Student: The target is a phage transcriptional regulator from Enterobacterales: MTYDAKSIRILREDEIKQFDWHWAEELAHEHILPLDWVKRGFEASRRLGIEPEFFVNKYILKQDLPKNDEFEQVFIEVLKEDRKKSQNTL

The starting design is a 94-residue minibinder: LNKRQARREIRRQARARGRAAVEHGGLPPDEAQELVLIAADLADDYADRADDPDRPSPEGDDDLAIFINNMMDFTDFPLNWGVERARRRRAAAQ

The predicted pose of the binder on its target:
């Protein structure tokens, strides 16, 4: 079957997570970061609907970009939620 | 440094920064404690993965020093966010 060049397949949720997961592992390894922190940053980006590249460029690569107050609030909320899940899974 | 020492040092630094946020930033102590504990859990996550045999060996203390510096940024980020929220709440109450 030949692909129709104008038909772009929508990625499934598990395919998006696999891509994010692989990228998070590379970033955490290269930049000596907690893996869970990088994963939560990707989760916050997807929840807010912004490009994960903004999170990477601003907060990992520390480029001179404006802060995004909505992203920071969502990121803190995601980190708090993740901590509560860890407490409940003793 | 080993991972037990690294965990102790990061917890100590996070607590010190949390105290400063309360004393100088007006962050309520219970909110500071929660944000400090998030930083500590992230440090534990890093330390637990440092024993992974598939990871490249760090150059002794250099990777730990880089990690501690990065963790201070992660501690400052949540605490500064909390301080700014507390400031906004006080201004709205006036």
């Amino acid at each position: 079957m030949t692909y129709d060049a104008k038909s772009i397949r929508i990625l499934r949720e598990d395919e998006i997570k696999q891509f994010d997961w692989h990228w998070a592992e590379e970033l955490a390894h290269e930049h000596i970061l907690p893996l869970d922190w990088v994963k939560r940053g990707f989760e916050a980006s997807r929840r807010l609907g912004i490009e994960p590249e903004f999170f990477v460029n601003k907060y990992i690569l520390k480029q001179d970009l404006p802060k995004n107050d909505e992203f920071e609030q969502v990121f803190i909320e995601v980190l708090k939620e993740d901590r509560k899940k860890s407490q409940n899974t003793l | 440094l080993n991972k037990r020492q690294a965990r102790r040092e990061i917890r100590r630094q996070a607590r010190a920064r949390g105290r400063a946020a309360v004393e100088h930033g007006g962050l309520p102590p219970d909110e500071a404690q929660e944000l400090v504990l998030i930083a500590a859990d992230l440090a534990d996550d890093y330390a637990d993965r440092a024993d992974d045999p598939d990871r490249p060996s760090p150059e002794g203390d250099d990777d730990l020093a880089i990690f501690i510096n990065n963790m201070m940024d992660f501690t400052d980020f949540p605490l500064n966010w909390g301080v700014e929220r507390a400031r906004r709440r006080r201004a709205a109450a006036q």

What does the site look like?

Tutor: The binder's second and third helices cover a hydrophobic surface that includes target I32, L33, P34, W37, I76 and L79. Around it lie the target's charged D36, K62, D69, K80 and R83. Every structure and binding outcome here is computed rather than measured.

Student: Is the binder mutant E34I/D41L/D63N/D73L expected to enhance or reduce affinity?

Tutor: To reduce it greatly, so the starting design remains the parent sequence. Binder E34, D41 and D73 form salt bridges with target K80, R83 and K62, which hydrophobic replacements cannot make. That may explain the loss, but the mutant has no reliable pose and no swap can be blamed alone.

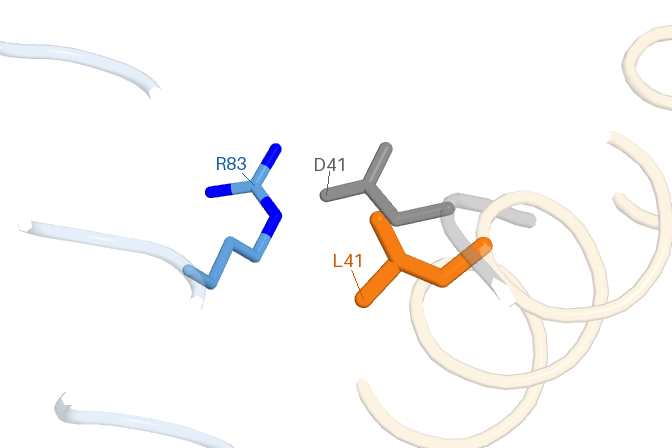
D41L near target R83, with the mutant laid onto the parent's pose, the old side chain gray, the new orange and the target blue. Each close-up shows one of several predicted models, with close polar atoms joined by dashes; the description keeps to bonds found in a majority of the models.

Student: Does D63I strengthen or weaken the complex?

Tutor: Neither, by prediction, so the parent sequence stays. Binder D63, on helix 3, only grazes target I32, and isoleucine finds no lasting contact.

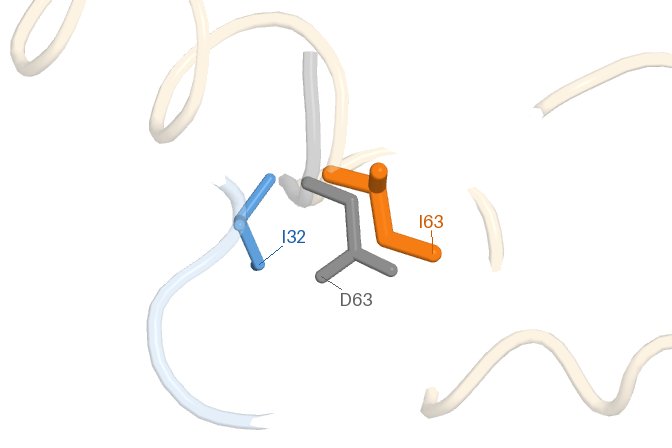
D63I beside target I32.

Student: Imagine the parent sequence with only E34Y/W81Y. How would its affinity compare?

Tutor: Predicted affinity is lower, so both swaps are dropped. In the parent, binder E34 pairs with target K80, and binder W81 rests against target Q73 and I76. Losing the charge or shrinking the ring could matter, but the mutant cannot be placed confidently.

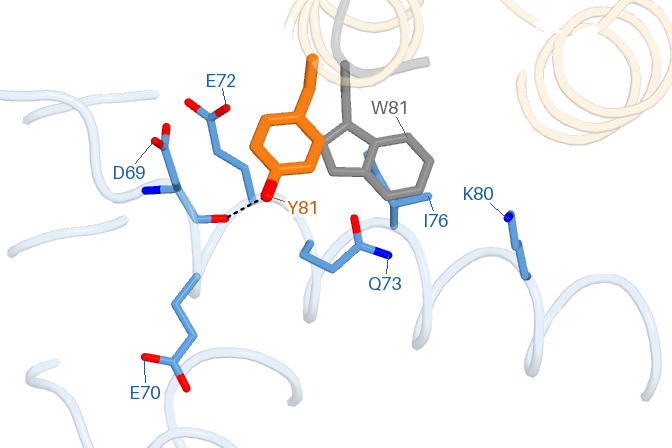
W81Y among target residues including E72, Q73 and I76.

Student: Is L42V a favorable change?

Tutor: It is predicted to be neutral and is not kept. From helix 2, the smaller valine still reaches target P34 and W37, apparently covering them well enough.

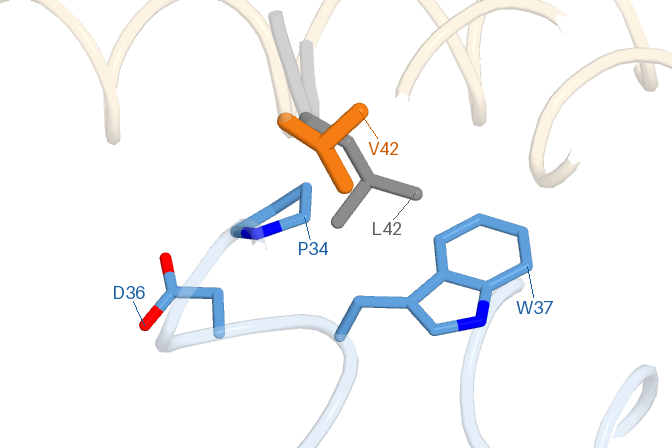
L42V with target P34, D36 and W37.

Student: Is R55K expected to increase affinity?

Tutor: No change is expected, so arginine stays. This binder loop residue just brushes target H29, and lysine keeps the charge without a steady contact.

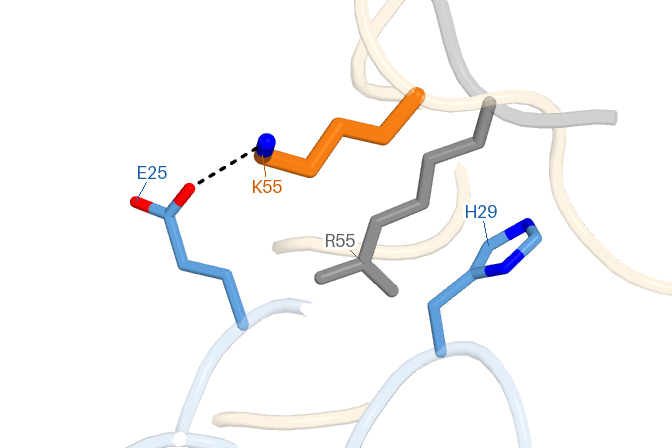
R55K near target E25 and H29.

Student: Should D45R/F74I go into an affinity-maturation round?

Tutor: Yes, predicted binding improves greatly, and this becomes the parent sequence. On helix 2, binder D45 hydrogen-bonds to the backbone of target D36, placing two acids close together. Arginine instead forms salt bridges with target D36 and D82, a plausibly better match. On helix 3, binder F74 touches target L33, P34 and W37, while isoleucine retains only W37. The swaps arrive together, so neither earns sole credit.

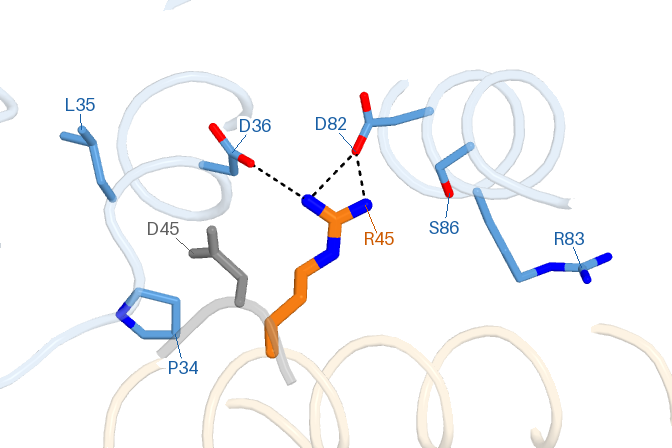
D45R with target residues including P34, D36 and D82.

Student: Is N70S expected to enhance or reduce affinity?

Tutor: To reduce it sharply, so asparagine stays. Binder N70, on helix 3, hydrogen-bonds to the target's H31 backbone and K62, and lies against its L33. Serine only skims target H31, I32 and L33, and is probably too short to make those bonds.

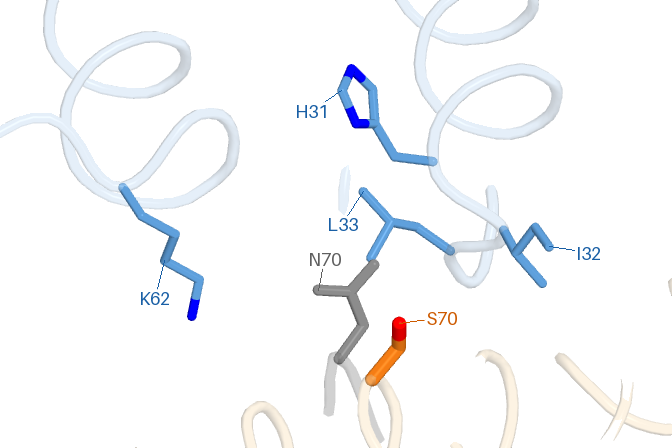
N70S with target H31, I32, L33 and K62.

Student: Does E34Q/R45S strengthen or weaken the complex?

Tutor: It weakens the modelled complex and is set aside. Binder Q34 still touches target K80 but loses the salt bridges to target K80 and K84. Binder S45 loses those to target D36 and D82. Charge pairing seems valuable, though the two effects cannot be separated.

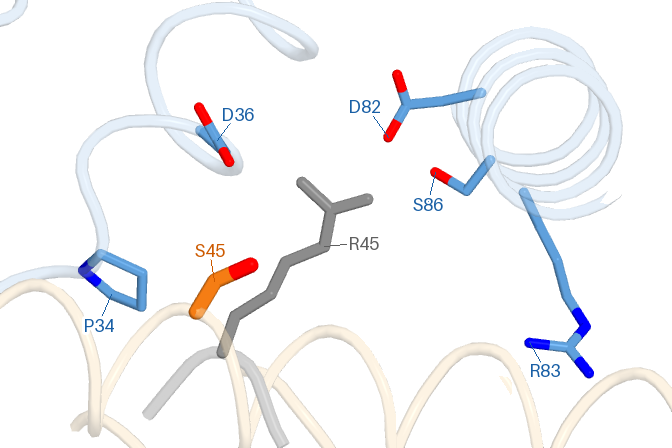
R45S with target residues including P34, D36 and D82.

Student: Suppose only R85Q changes. How would affinity compare?

Tutor: Predicted affinity is higher, making this the parent sequence. Binder R85, on helix 3, hydrogen-bonds to target Q73, whereas glutamine has no stable target contact. Elsewhere, binder D41 gains a hydrogen bond to target S86, and binder Y46 loses one to the target's I32 backbone. These mixed shifts do not clearly explain the gain.

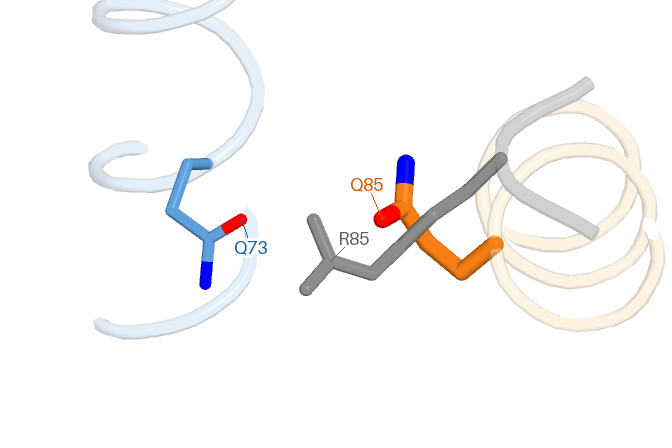
R85Q beside target Q73.

Student: Is A47L/D62R/D63I/A65R favorable for binding?

Tutor: Yes, it is predicted to be favorable, and all four swaps enter the parent sequence. Binder position 63 touches target I32 before and after, while the other three have no steady target contact either way. Binder Y46 gains packing against target L33 and P34. Altered charge or helix packing might help, but the cause is unresolved, and D63I alone is neutral in the starting design.

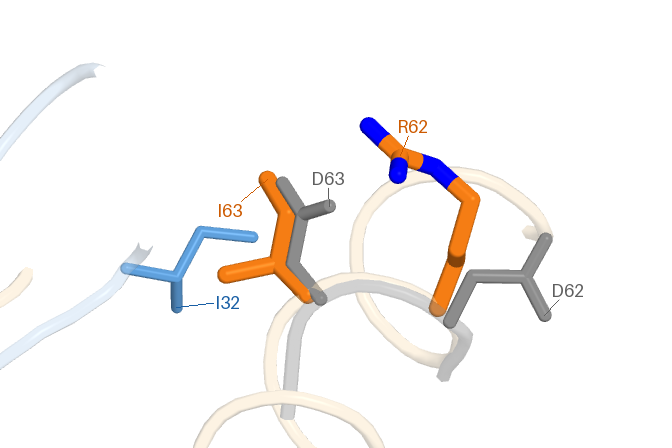
D63I and D62R near target I32.

Student: Is Y46A expected to increase affinity?

Tutor: No, it should stay about level, and tyrosine remains. On helix 2, alanine loses target L33 but keeps P34, suggesting that the large ring is dispensable.

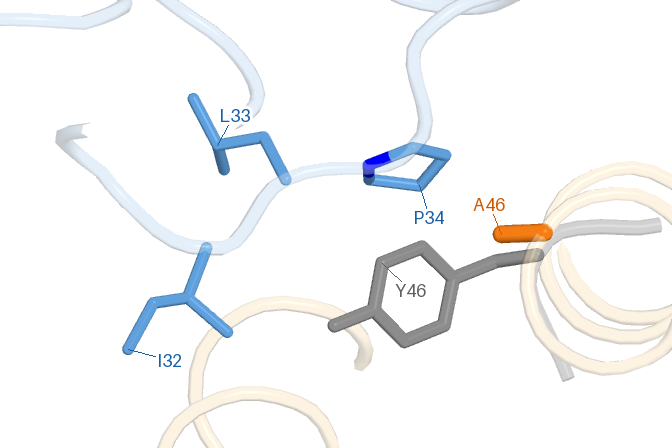
Y46A with target I32, L33 and P34.

Student: Should N70Y/M71W go forward for affinity maturation?

Tutor: No, it severely undermines predicted binding. Binder Y70 lies against target H31, I32 and L33 but lacks asparagine's hydrogen bonds to the H31 and I32 backbone. Binder W71 loses methionine's contact with target P34. Together with N70S, this suggests that the backbone bonds matter, although tryptophan may share the blame.

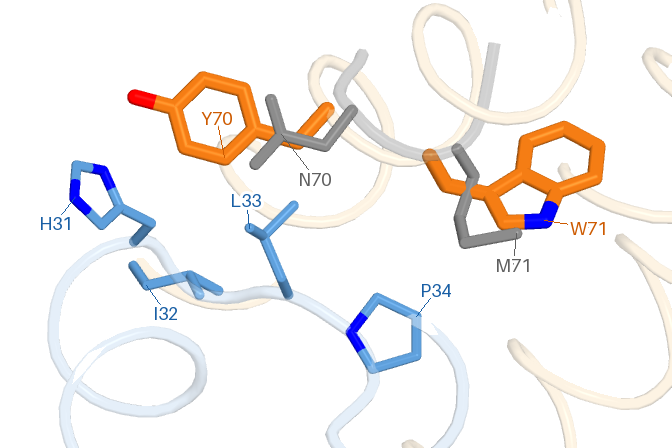
N70Y and M71W with target H31, I32, L33 and P34.

Student: Is L37D expected to be enhancing or reducing?

Tutor: Expected to be neither, so leucine stays. On helix 2, aspartate keeps the contact with target R83 and adds a salt bridge. The cost of drawing charged groups out of water may cancel that benefit.

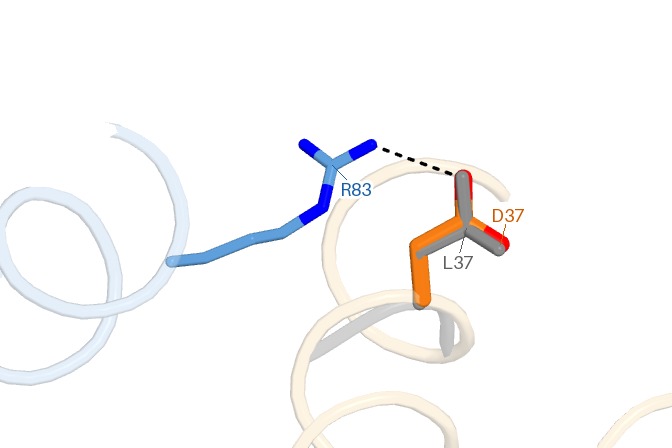
L37D beside target R83.

Student: Does I38L/I66T strengthen or weaken the complex?

Tutor: It does neither in the predictions, and the parent sequence stands. Binder L38 keeps target K80 and L79 and adds R83, while binder T66 still meets target I32. The preserved packing may explain the tolerance.

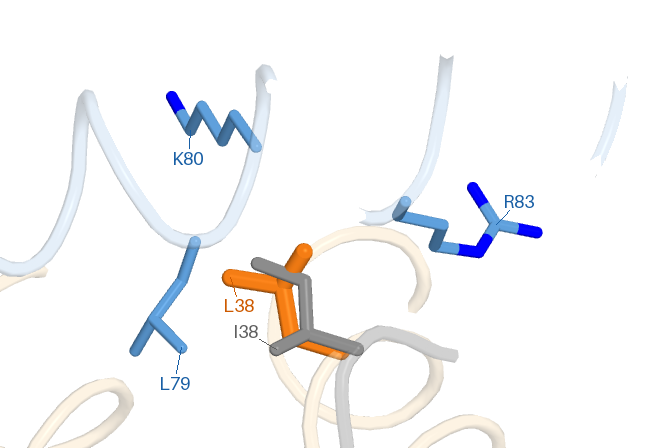
I38L with target L79, K80 and R83.

Student: Picture a mutant differing only by L37I/F77V. How would it compare?

Tutor: Computed affinity is comparable, so neither swap is kept. Binder I37 still touches target R83. On helix 3, binder F77 spans target Y59, E72, F75 and I76, while valine reaches only Y59. New contacts, including binder P78 with target I76 and binder W81 with target Q73, may compensate.

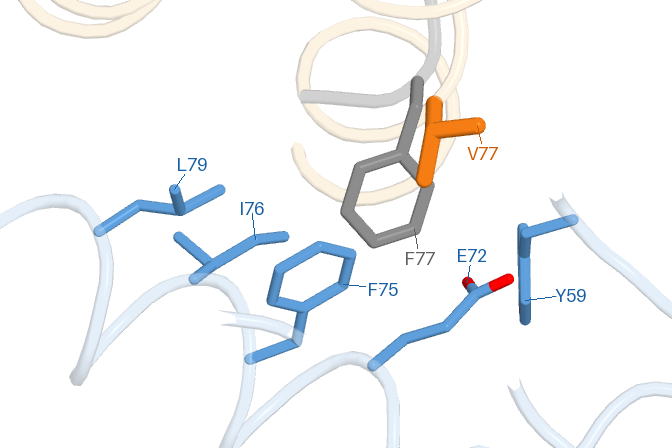
F77V with target Y59, E72, F75, I76 and L79.

Student: Is Y46F a favorable swap?

Tutor: It is neutral in the predictions and is not adopted. Phenylalanine covers target L33 and P34 as tyrosine does, so the hydroxyl seems to add little.

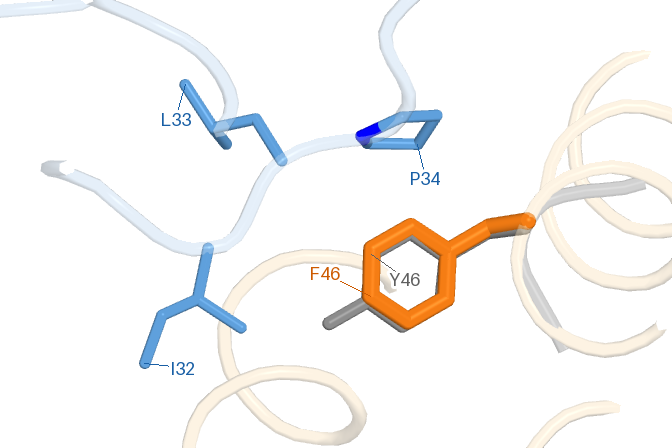
Y46F with target I32, L33 and P34.

Student: Is Q5A/D52I expected to increase affinity?

Tutor: No change is expected, and the parent sequence is retained. Binder position 5 is on helix 1 and position 52 is in a loop, and neither engages the target steadily before or after.

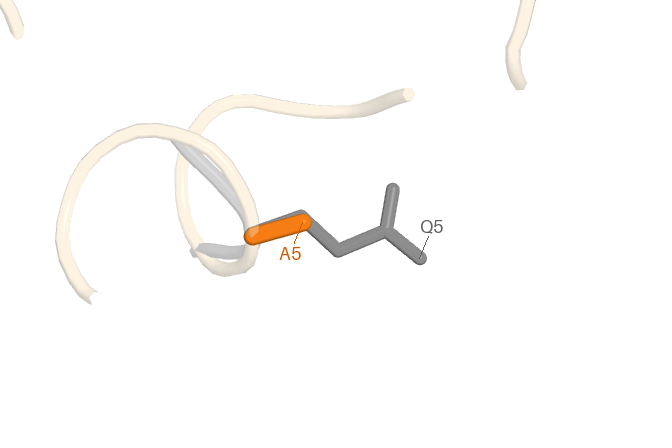
Q5A, with no target residue close enough to be drawn.

Student: Which design comes out best overall?

Tutor: The one carrying D45R/A47L/D62R/D63I/A65R/F74I/R85Q, which has a confidently modelled interface and far better predicted binding than the start: LNKRQARREIRRQARARGRAAVEHGGLPPDEAQELVLIAADLADRYLDRADDPDRPSPEGDRILRIFINNMMDITDFPLNWGVEQARRRRAAAQ

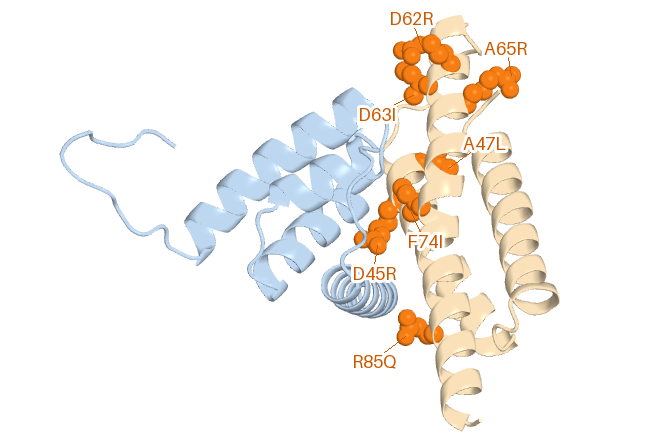
The whole final complex, with the target pale blue, the binder pale orange and side chains that differ from the start as orange spheres.

Student: What does this target want from a binder?

Tutor: The predictions favor a hydrophobic center with well-placed polar partners. The clearest case is asparagine at binder position 70, which bonds to the backbone of target H31 and I32. They also favor binder R45, facing target D36 and D82, in combination with binder I74 against target P34 and W37. Binder E34 and D73 supply acids for target K80 and K62, though neither is tested alone. Glutamine is preferred to arginine at binder position 85, and binder L47, R62, I63 and R65 help as a group, for unclear reasons.

Binder positions 38, 42, 46, 66, 67, 71, 77 and 81 provide mostly hydrophobic packing. Exact size seems flexible at 42, 46 and 77, where smaller side chains are tolerated. The predictions argue against shortening binder N70, putting bulky aromatics at 70 and 71 together, placing tyrosines at both 34 and 81, or stripping several salt bridges from the rim at once.